# Designing a minibinder against a TfoX N-terminal domain

The surface this binder covers is a patch of strands ringed by loops, on a TfoX N-terminal domain-containing protein from Hyphomicrobiales. The binder has 66 residues in three helices. All structures and binding effects described here come from calculation, with no measurement behind them.

Target sequence: MTARKPTSAAPEAETRLYAAAVAATEGCELKGATMPYTSINGNMYSFLDKNGVVAIRLGEAERVELGQIGGEPYVHESGAAMKEYMSLPSSILADGKSAAGWLTRSLAFAATLKPKATARSKKA

Starting binder: NKKLEKIMDEVDYLLEIFEELQDNPEKRLKFATKYFKENGFDDPKDIIIAIQIVIKTLEKRRKERQ

Modelled complex:
Amino acid sequence: MTARKPTSAAPEAETRLYAAAVAATEGCELKGATMPYTSINGNMYSFLDKNGVVAIRLGEAERVELGQIGGEPYVHESGAAMKEYMSLPSSILADGKSAAGWLTRSLAFAATLKPKATARSKKA
Amino acid sequence: NKKLEKIMDEVDYLLEIFEELQDNPEKRLKFATKYFKENGFDDPKDIIIAIQIVIKTLEKRRKERQ
Repeated sequence: MTARKPTSAAPEAETRLYAAAVAATEGCELKGATMPYTSINGNMYSFLDKNGVVAIRLGEAERVELGQIGGEPYVHESGAAMKEYMSLPSSILADGKSAAGWLTRSLAFAATLKPKATARSKKA
Repeated sequence: NKKLEKIMDEVDYLLEIFEELQDNPEKRLKFATKYFKENGFDDPKDIIIAIQIVIKTLEKRRKERQ
């Protein structure tokens, strides 16, 4: 079974690459069912969109650096302004070591942010 | 409750989008409805409940920041 028509998920290849990059990155936990993402302390810092683009949250210096090698400010399909998010070039996503490096920098940035409450932080 | 678990699995993503769209409720509703339908919420009542959970969580965040 190789042919697939996703109803709400990103292309299979990018899904596998993103999951592998997260798995290779110490401290990152892959979350989500059909919209894979990472977060720490309630602050999301990366996700894979339905078109196979990884959006990654970064500090200003890292955004400038990523922009110099093909990253662009990320625009979400809903029209939401995604502050601090850049697209991760597909060439970087395809290189697992490089992708893990960028995820590490993204996690480090997100870990400096004020923790946010989520519905998941409540029991009963 | 599998529907609640689905919401919890993706809550940080949903909260980020809902927050960024707080000034455009039409776009927010359109996104949320499409999102939950794609995630197996076929009953409109279930979609409304899911949206309310995300909104309540977002409102809690705002109160805690103040």

Helix 1 initially lies across the target's Tyr37, Ser39, Met44 and Phe47, reaching from the loop at Gly32–Met35 to the loop at His76–Met82. Helix 2 also touches both loops, while helix 3 meets the target's C-terminal stretch around Lys116. Each round edits the best design so far, the parent, and is compared with it.

## Helix 1 and the central strands

Round 1 combines I17E and R61E, and predicted affinity falls sharply. In the parent, binder Ile17 packs against target His76, Ala80 and Met82, while binder Arg61 hydrogen-bonds to the backbone of target Gly42 and Ala117. The variant cannot be placed reliably. Putting a charge in a largely nonpolar pocket could be responsible, as could removing arginine's hydrogen-bond donors.

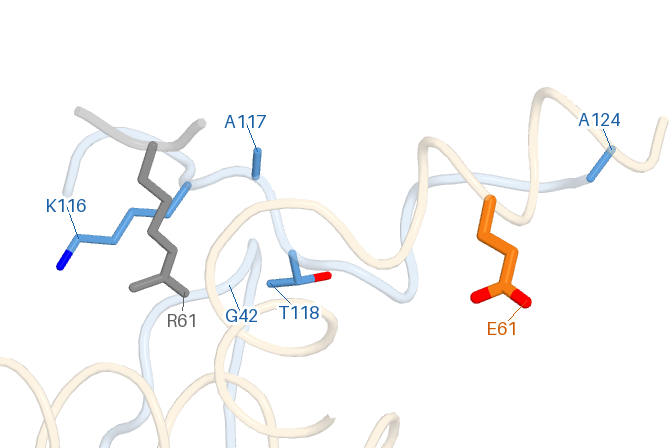
R61E overlaid on the parent's pose near target Gly42, Lys116 and Ala117, with the old side chain gray, the new one orange and target residues blue. These views use one predicted model apiece and draw its polar contacts as dashes; some don't hold up in repeat predictions, and the text doesn't count them.

With V11E and E16Q in round 2, predicted affinity increases. Binder Val11 only grazed the target, but Glu11 rests against target Thr118 and Ala119 and hydrogen-bonds to the Ala119 backbone, which valine's side chain cannot do. Binder Gln16 keeps the old contacts with target Met44 and Met82 and adds Tyr85; a neutral amide may suit these neighbours better than a carboxylate. Both edits enter the parent.

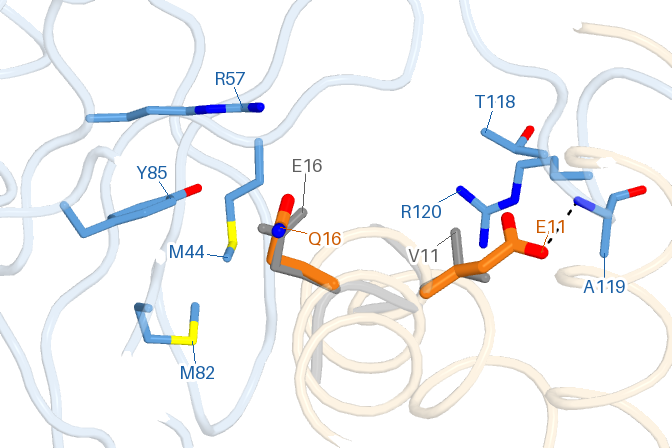
V11E and E16Q with target Met44, Met82, Tyr85, Thr118 and Ala119.

Round 3 tries D12R and I17N, with a strongly negative predicted effect. Binder Asp12 had hydrogen-bonded to target Ser39 while fitting against Tyr37 and Gly42, and binder Ile17 had covered target His76 and Met82. No dependable binding arrangement emerges. Arginine may be too long for the first site, and asparagine too polar for the second.

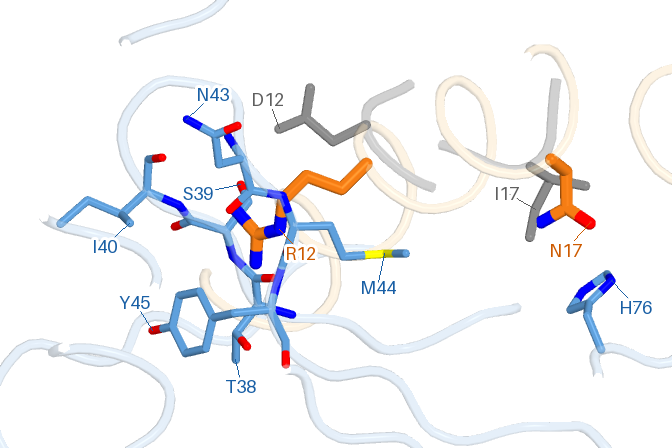
D12R and I17N superimposed on the parent's pose beside target Ser39, Met44 and His76.

Predicted affinity decreases in round 4, which makes Q16L and E64L. Of the target's Met44, Met82 and Tyr85, binder Leu16 reaches only Met82. On helix 3, Leu64 gives up a salt bridge to target Lys122, and binder Glu11 also loses its hydrogen bond. Extra hydrophobicity apparently does not make up for these losses.

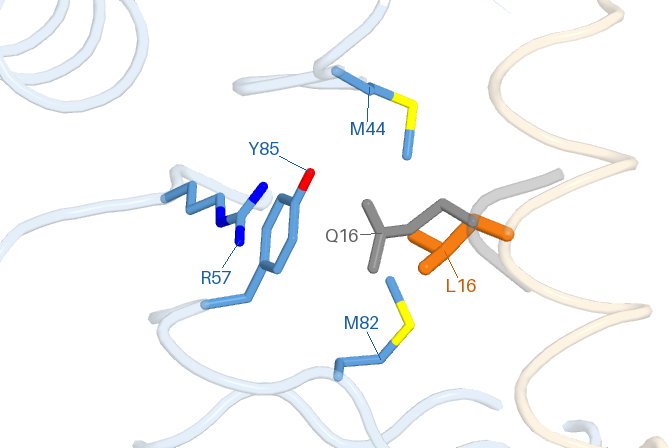
Q16L with target Met44, Arg57, Met82 and Tyr85.

For D12T and E20W in round 5, the predicted effect is large and negative. Binder Thr12 retains contact with target Tyr37 but loses Gly42 and the hydrogen bond to Ser39. Binder Trp20, for all its bulk, touches just target Met82, as glutamate did. The missing bond is a plausible cause, though the edits are not separated.

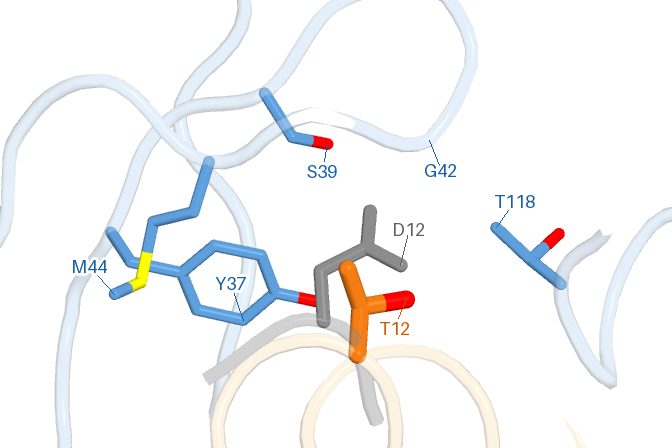
D12T with target Tyr37, Ser39, Gly42 and Met44.

## The flanking loops and helix 2

Round 6 brings E10R, D12S and Y35F, and predicted affinity falls a long way. Binder Glu10 had hydrogen-bonded along the backbone of target Ala33, Thr34 and Met35; Arg10 keeps only a bond to Thr34 itself. Binder Ser12 touches target Tyr37 and Met44 but misses Ser39, so a second small hydroxyl side chain fails to reproduce aspartate's bond. Binder position 35 had little contact to lose.

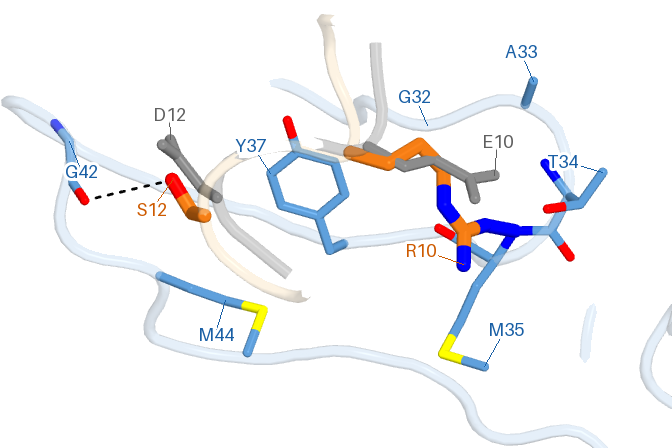
E10R and D12S with the target's Gly32–Met35 loop, Tyr37 and Met44.

Predicted affinity rises with K6V and K27R in round 7. Binder Val6 drops lysine's contact with target Thr34. On helix 2, Lys27 had only skimmed target Ser78 and Gly79, whereas Arg27 lies against both and hydrogen-bonds to the Gly79 backbone. The broad guanidinium group suits exposed loop carbonyls, making it the likelier contributor. Both edits are carried forward.

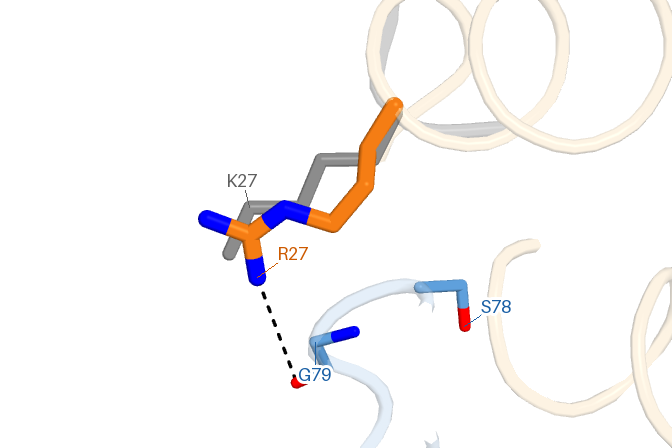
K27R beside target Ser78 and Gly79.

Round 8 pairs A32L with E38L, and predicted affinity decreases steeply. Binder position 32 makes no lasting target contact either way. Binder Leu38 exchanges a salt bridge to target Lys50 for packing against target Ala9 and Thr34. That may be a poor trade, although the larger Leu32 could also disturb the binder's own fold.

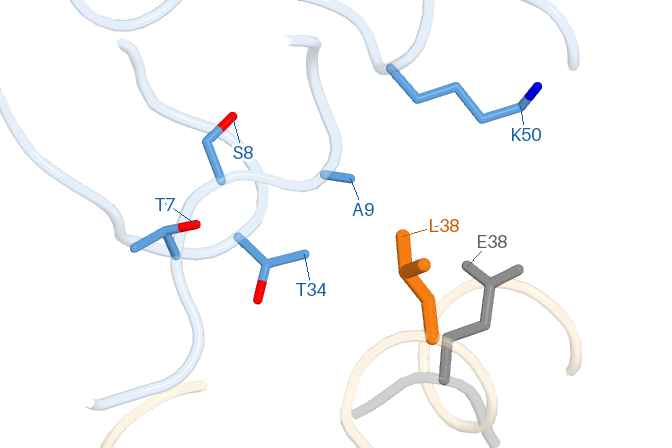
E38L with target Ala9, Thr34 and Lys50.

E20Y and R27K, in round 9, have a strongly negative predicted effect. Binder Tyr20 leaves target Met82 for Ser78, Gly79 and Ala80. Binder Lys27 bonds to the target's Ser78 backbone but loses arginine's packing and its bond to Gly79. The whole binder shifts, perhaps because tyrosine takes over part of the surface arginine had held.

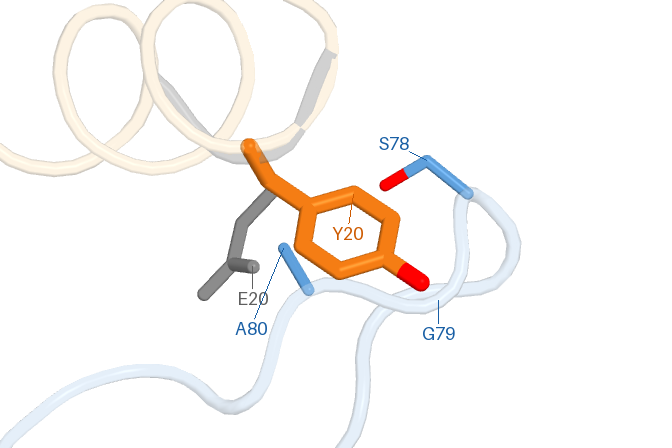
E20Y near target Ser78, Gly79 and Ala80, with the parent laid onto the new pose.

## Helix 3 and the rim of the interface

In round 10 the edits are I17S, R61Y and R65H, and predicted affinity falls. Binder Ser17 hydrogen-bonds to target His76 but no longer reaches Met82. Binder Tyr61 stays against target Lys116 while losing the bond to the Ala117 backbone. Binder His65 gains contacts along target Lys114–Lys116, including a bond to the Pro115 backbone, but these seem insufficient compensation.

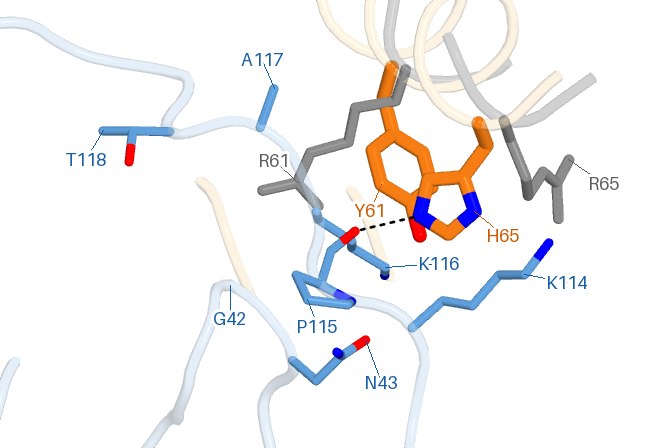
R61Y and R65H alongside the target's Lys114–Thr118 stretch.

Round 11 makes E20Y and R65E, leaving predicted affinity essentially unchanged and the parent in place. This time binder Tyr20 stays on target Met82, and binder Glu65 forms a salt bridge to target Lys116 where arginine had little contact. The edits could both be neutral or could cancel. Tyrosine is at least tolerable here, with Arg27 still present.

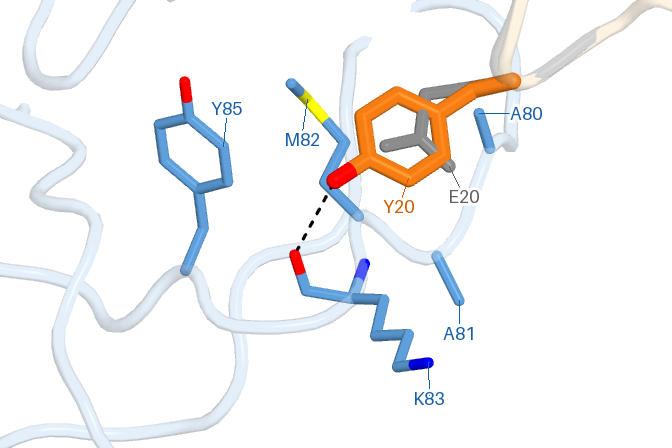
E20Y with target Ala80, Ala81, Met82 and Tyr85.

Predicted affinity decreases greatly with round 12's R27S, F31S and N39Y. All three remove existing helix 2 interactions: Arg27 with target Ser78 and Gly79, Phe31 with target His76 and Ser78, and Asn39 with target Thr34. The variant's position on the target is uncertain. Two serines probably leave the loop poorly covered, while tyrosine may not fit where asparagine hydrogen-bonded.

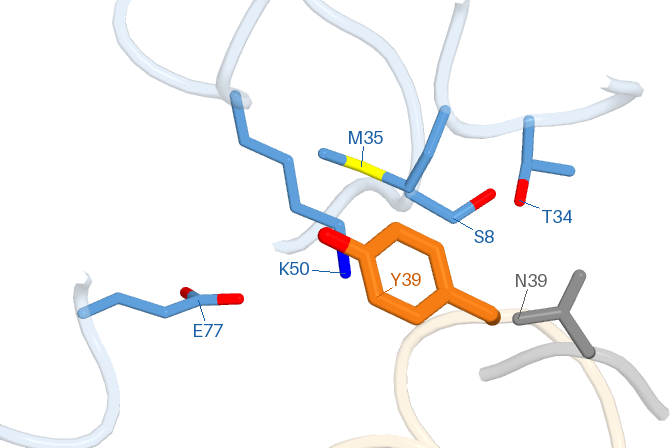
N39Y placed on the parent's pose near target Thr34, Met35 and Lys50.

Round 13 combines Q16L, E20Q and T57I, and the predicted effect is heavily negative. Binder Leu16 again lets go of target Met44, and Gln20 moves from target Met82 to Ala80 and Ala81. Binder Ile57 only brushes target Ala119, where threonine had packed. The binder also loses its Glu19 salt bridge to target Lys116 and its Arg27 bond to target Gly79, so the cost may be spread widely.

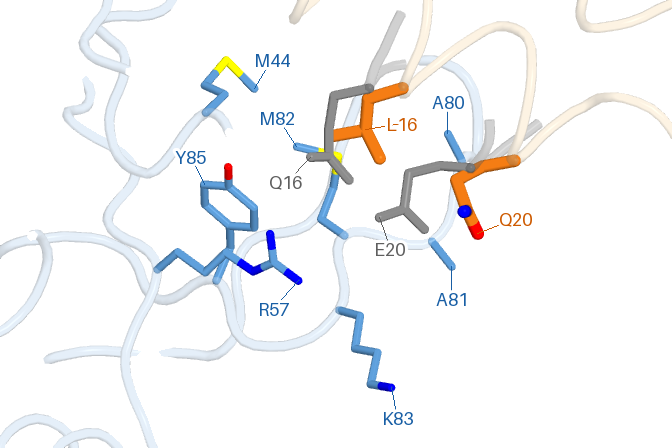
Q16L and E20Q with target Met44, Ala80, Ala81 and Met82.

With R27W, E38D and R65M in round 14, predicted affinity falls substantially. Binder Trp27 settles on target Ala80 and Ala81 without the bond to Gly79, and the binder moves. Binder Asp38 preserves the salt bridge to target Lys50 but sits near the like-charged Glu77. Keeping that bridge is evidently not enough, even with new packing from binder Met65 on target Lys116 and Ala117.

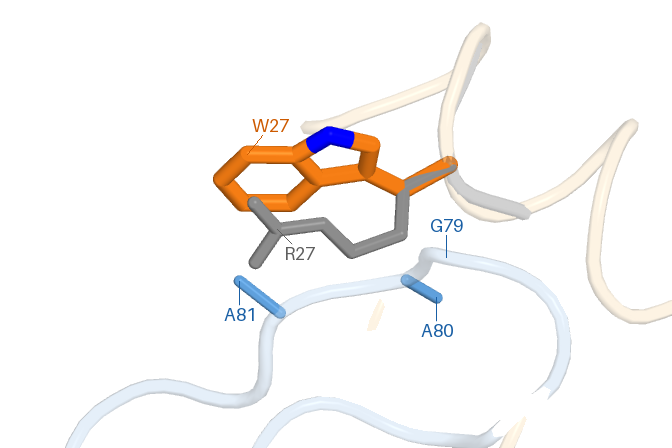
R27W near target Gly79, Ala80 and Ala81, with the parent superimposed on the new pose.

## Helix 1 along the target's loops

Round 15 introduces E11L and E20W, and predicted affinity decreases markedly. Binder Leu11 lies against target Thr118 and Ala119 but cannot supply glutamate's hydrogen bond. Binder Trp20 adds target Tyr85 to its Met82 contact, while binder Arg27 loses its bond to target Gly79. Once more, added nonpolar contact seems a weak substitute for bonds to the target backbone.

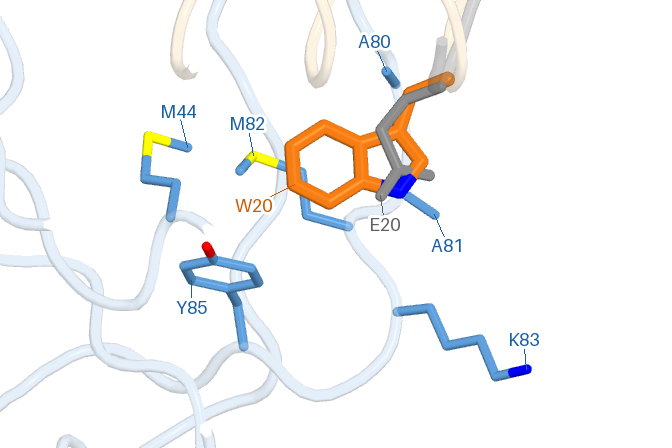
E20W with target Ala80, Ala81, Met82 and Tyr85.

The predicted effect of M8L, E20K and E64R in round 16 is severely negative. Binder Leu8 touches target Arg120 instead of Ala119, Lys20 remains on target Met82, and Arg64 has no persistent contact. These small changes do not explain the outcome, though two charge reversals near a lysine-rich target could contribute.

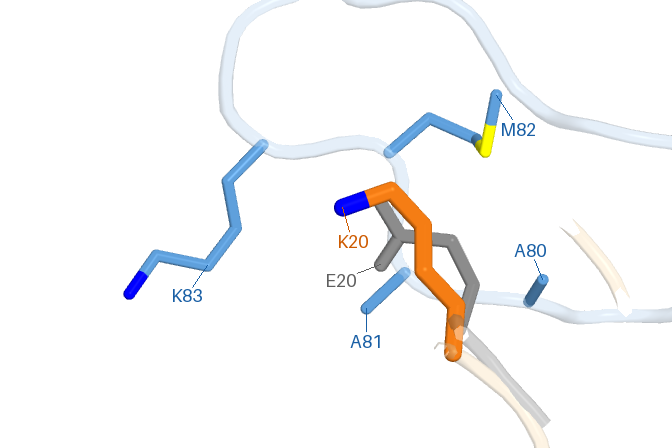
E20K beside the target's Ala80–Lys83 segment.

Round 17 makes D9E and Q16P, and predicted affinity falls. Binder Glu9 keeps the backbone hydrogen bond to target Tyr37 and adds contact with Gly32 and Ala33. Binder Pro16 loses target Met82 and hardly reaches Met44. Proline lacks the backbone NH a helix needs, so distortion may explain why binder Glu19 also loses its salt bridge to target Lys116.

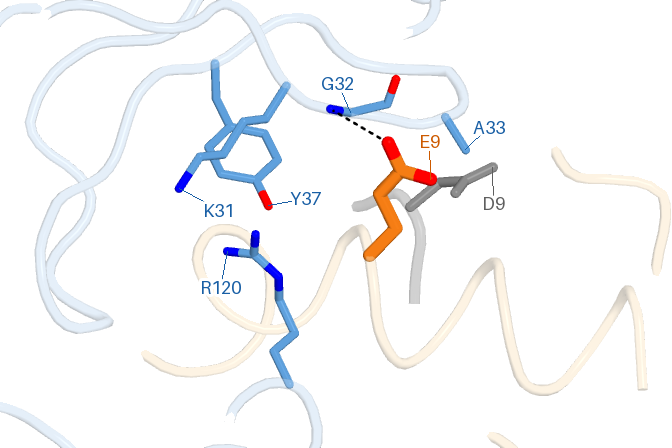
D9E with target Gly32, Ala33, Tyr37 and Arg120.

For E10N, I17F and E20G in round 18, predicted affinity increases. Binder Phe17 keeps isoleucine's contacts with target His76 and Met82 and adds Phe47 and Ala80, apparently filling the pocket more completely. Binder Gly20 forms a backbone-to-backbone hydrogen bond with target Ala81, perhaps because having no side chain allows a closer approach. Binder Arg27 switches its bond to the target's Ser78 backbone. Meanwhile, binder Asn10 surrenders all of glutamate's hydrogen bonds to target Ala33–Met35, so those are dispensable in this combination. All three edits are kept, and none can be credited alone.

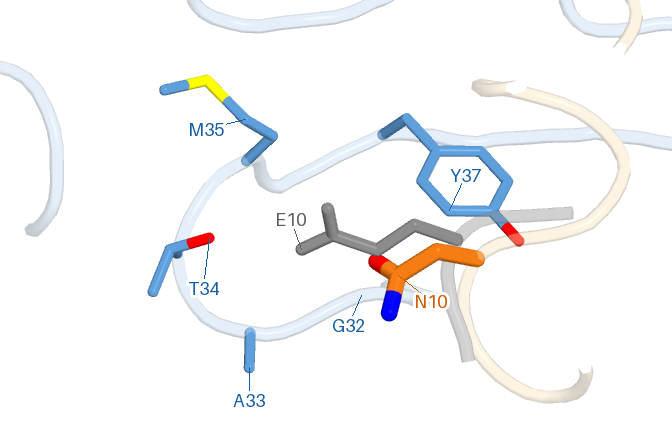
E10N with the target's Gly32–Met35 loop and Tyr37.

## What this target wants from a binder

The best design is the round 18 variant, carrying K6V, E10N, V11E, E16Q, I17F, E20G and K27R. Its predicted affinity is far above that of the start, and its interface is modelled with confidence.

Final binder: NKKLEVIMDNEDYLLQFFEGLQDNPERRLKFATKYFKENGFDDPKDIIIAIQIVIKTLEKRRKERQ

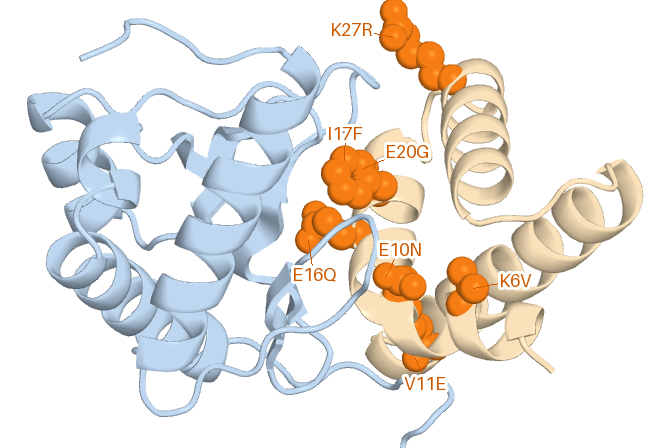
The final complex, with the target pale blue, the binder pale orange and side chains that differ from the start shown as orange spheres.

The predictions favor a nonpolar centre on helix 1, with binder Tyr13 over target Met35, Tyr37, Met44 and Phe47, and binder Phe17 among target Phe47, His76, Ala80 and Met82. Beside these, they favor Asp12 bonded to target Ser39 and Gln16 against target Met44. Since edits always came in groups, each preference is an inference.

At the edges, the favored designs hydrogen-bond to exposed target backbone: binder Glu11 to Ala119, Gly20 to Ala81, Arg27 to Ser78 or Gly79, and Arg61 to Gly42 and Ala117. They also retain binder Phe31 on target His76 and Ser78, binder Asn39 on target Thr34, and salt bridges from binder Asp9 and Glu19 to target Arg120 and Lys116.

On the binder, the predictions argue against replacing Asp12 or Arg27, and against polar or charged side chains at 17, leucine or proline at 16, and tryptophan at 20. They also discourage trading a hydrogen bond or salt bridge at the rim for a leucine that offers only packing.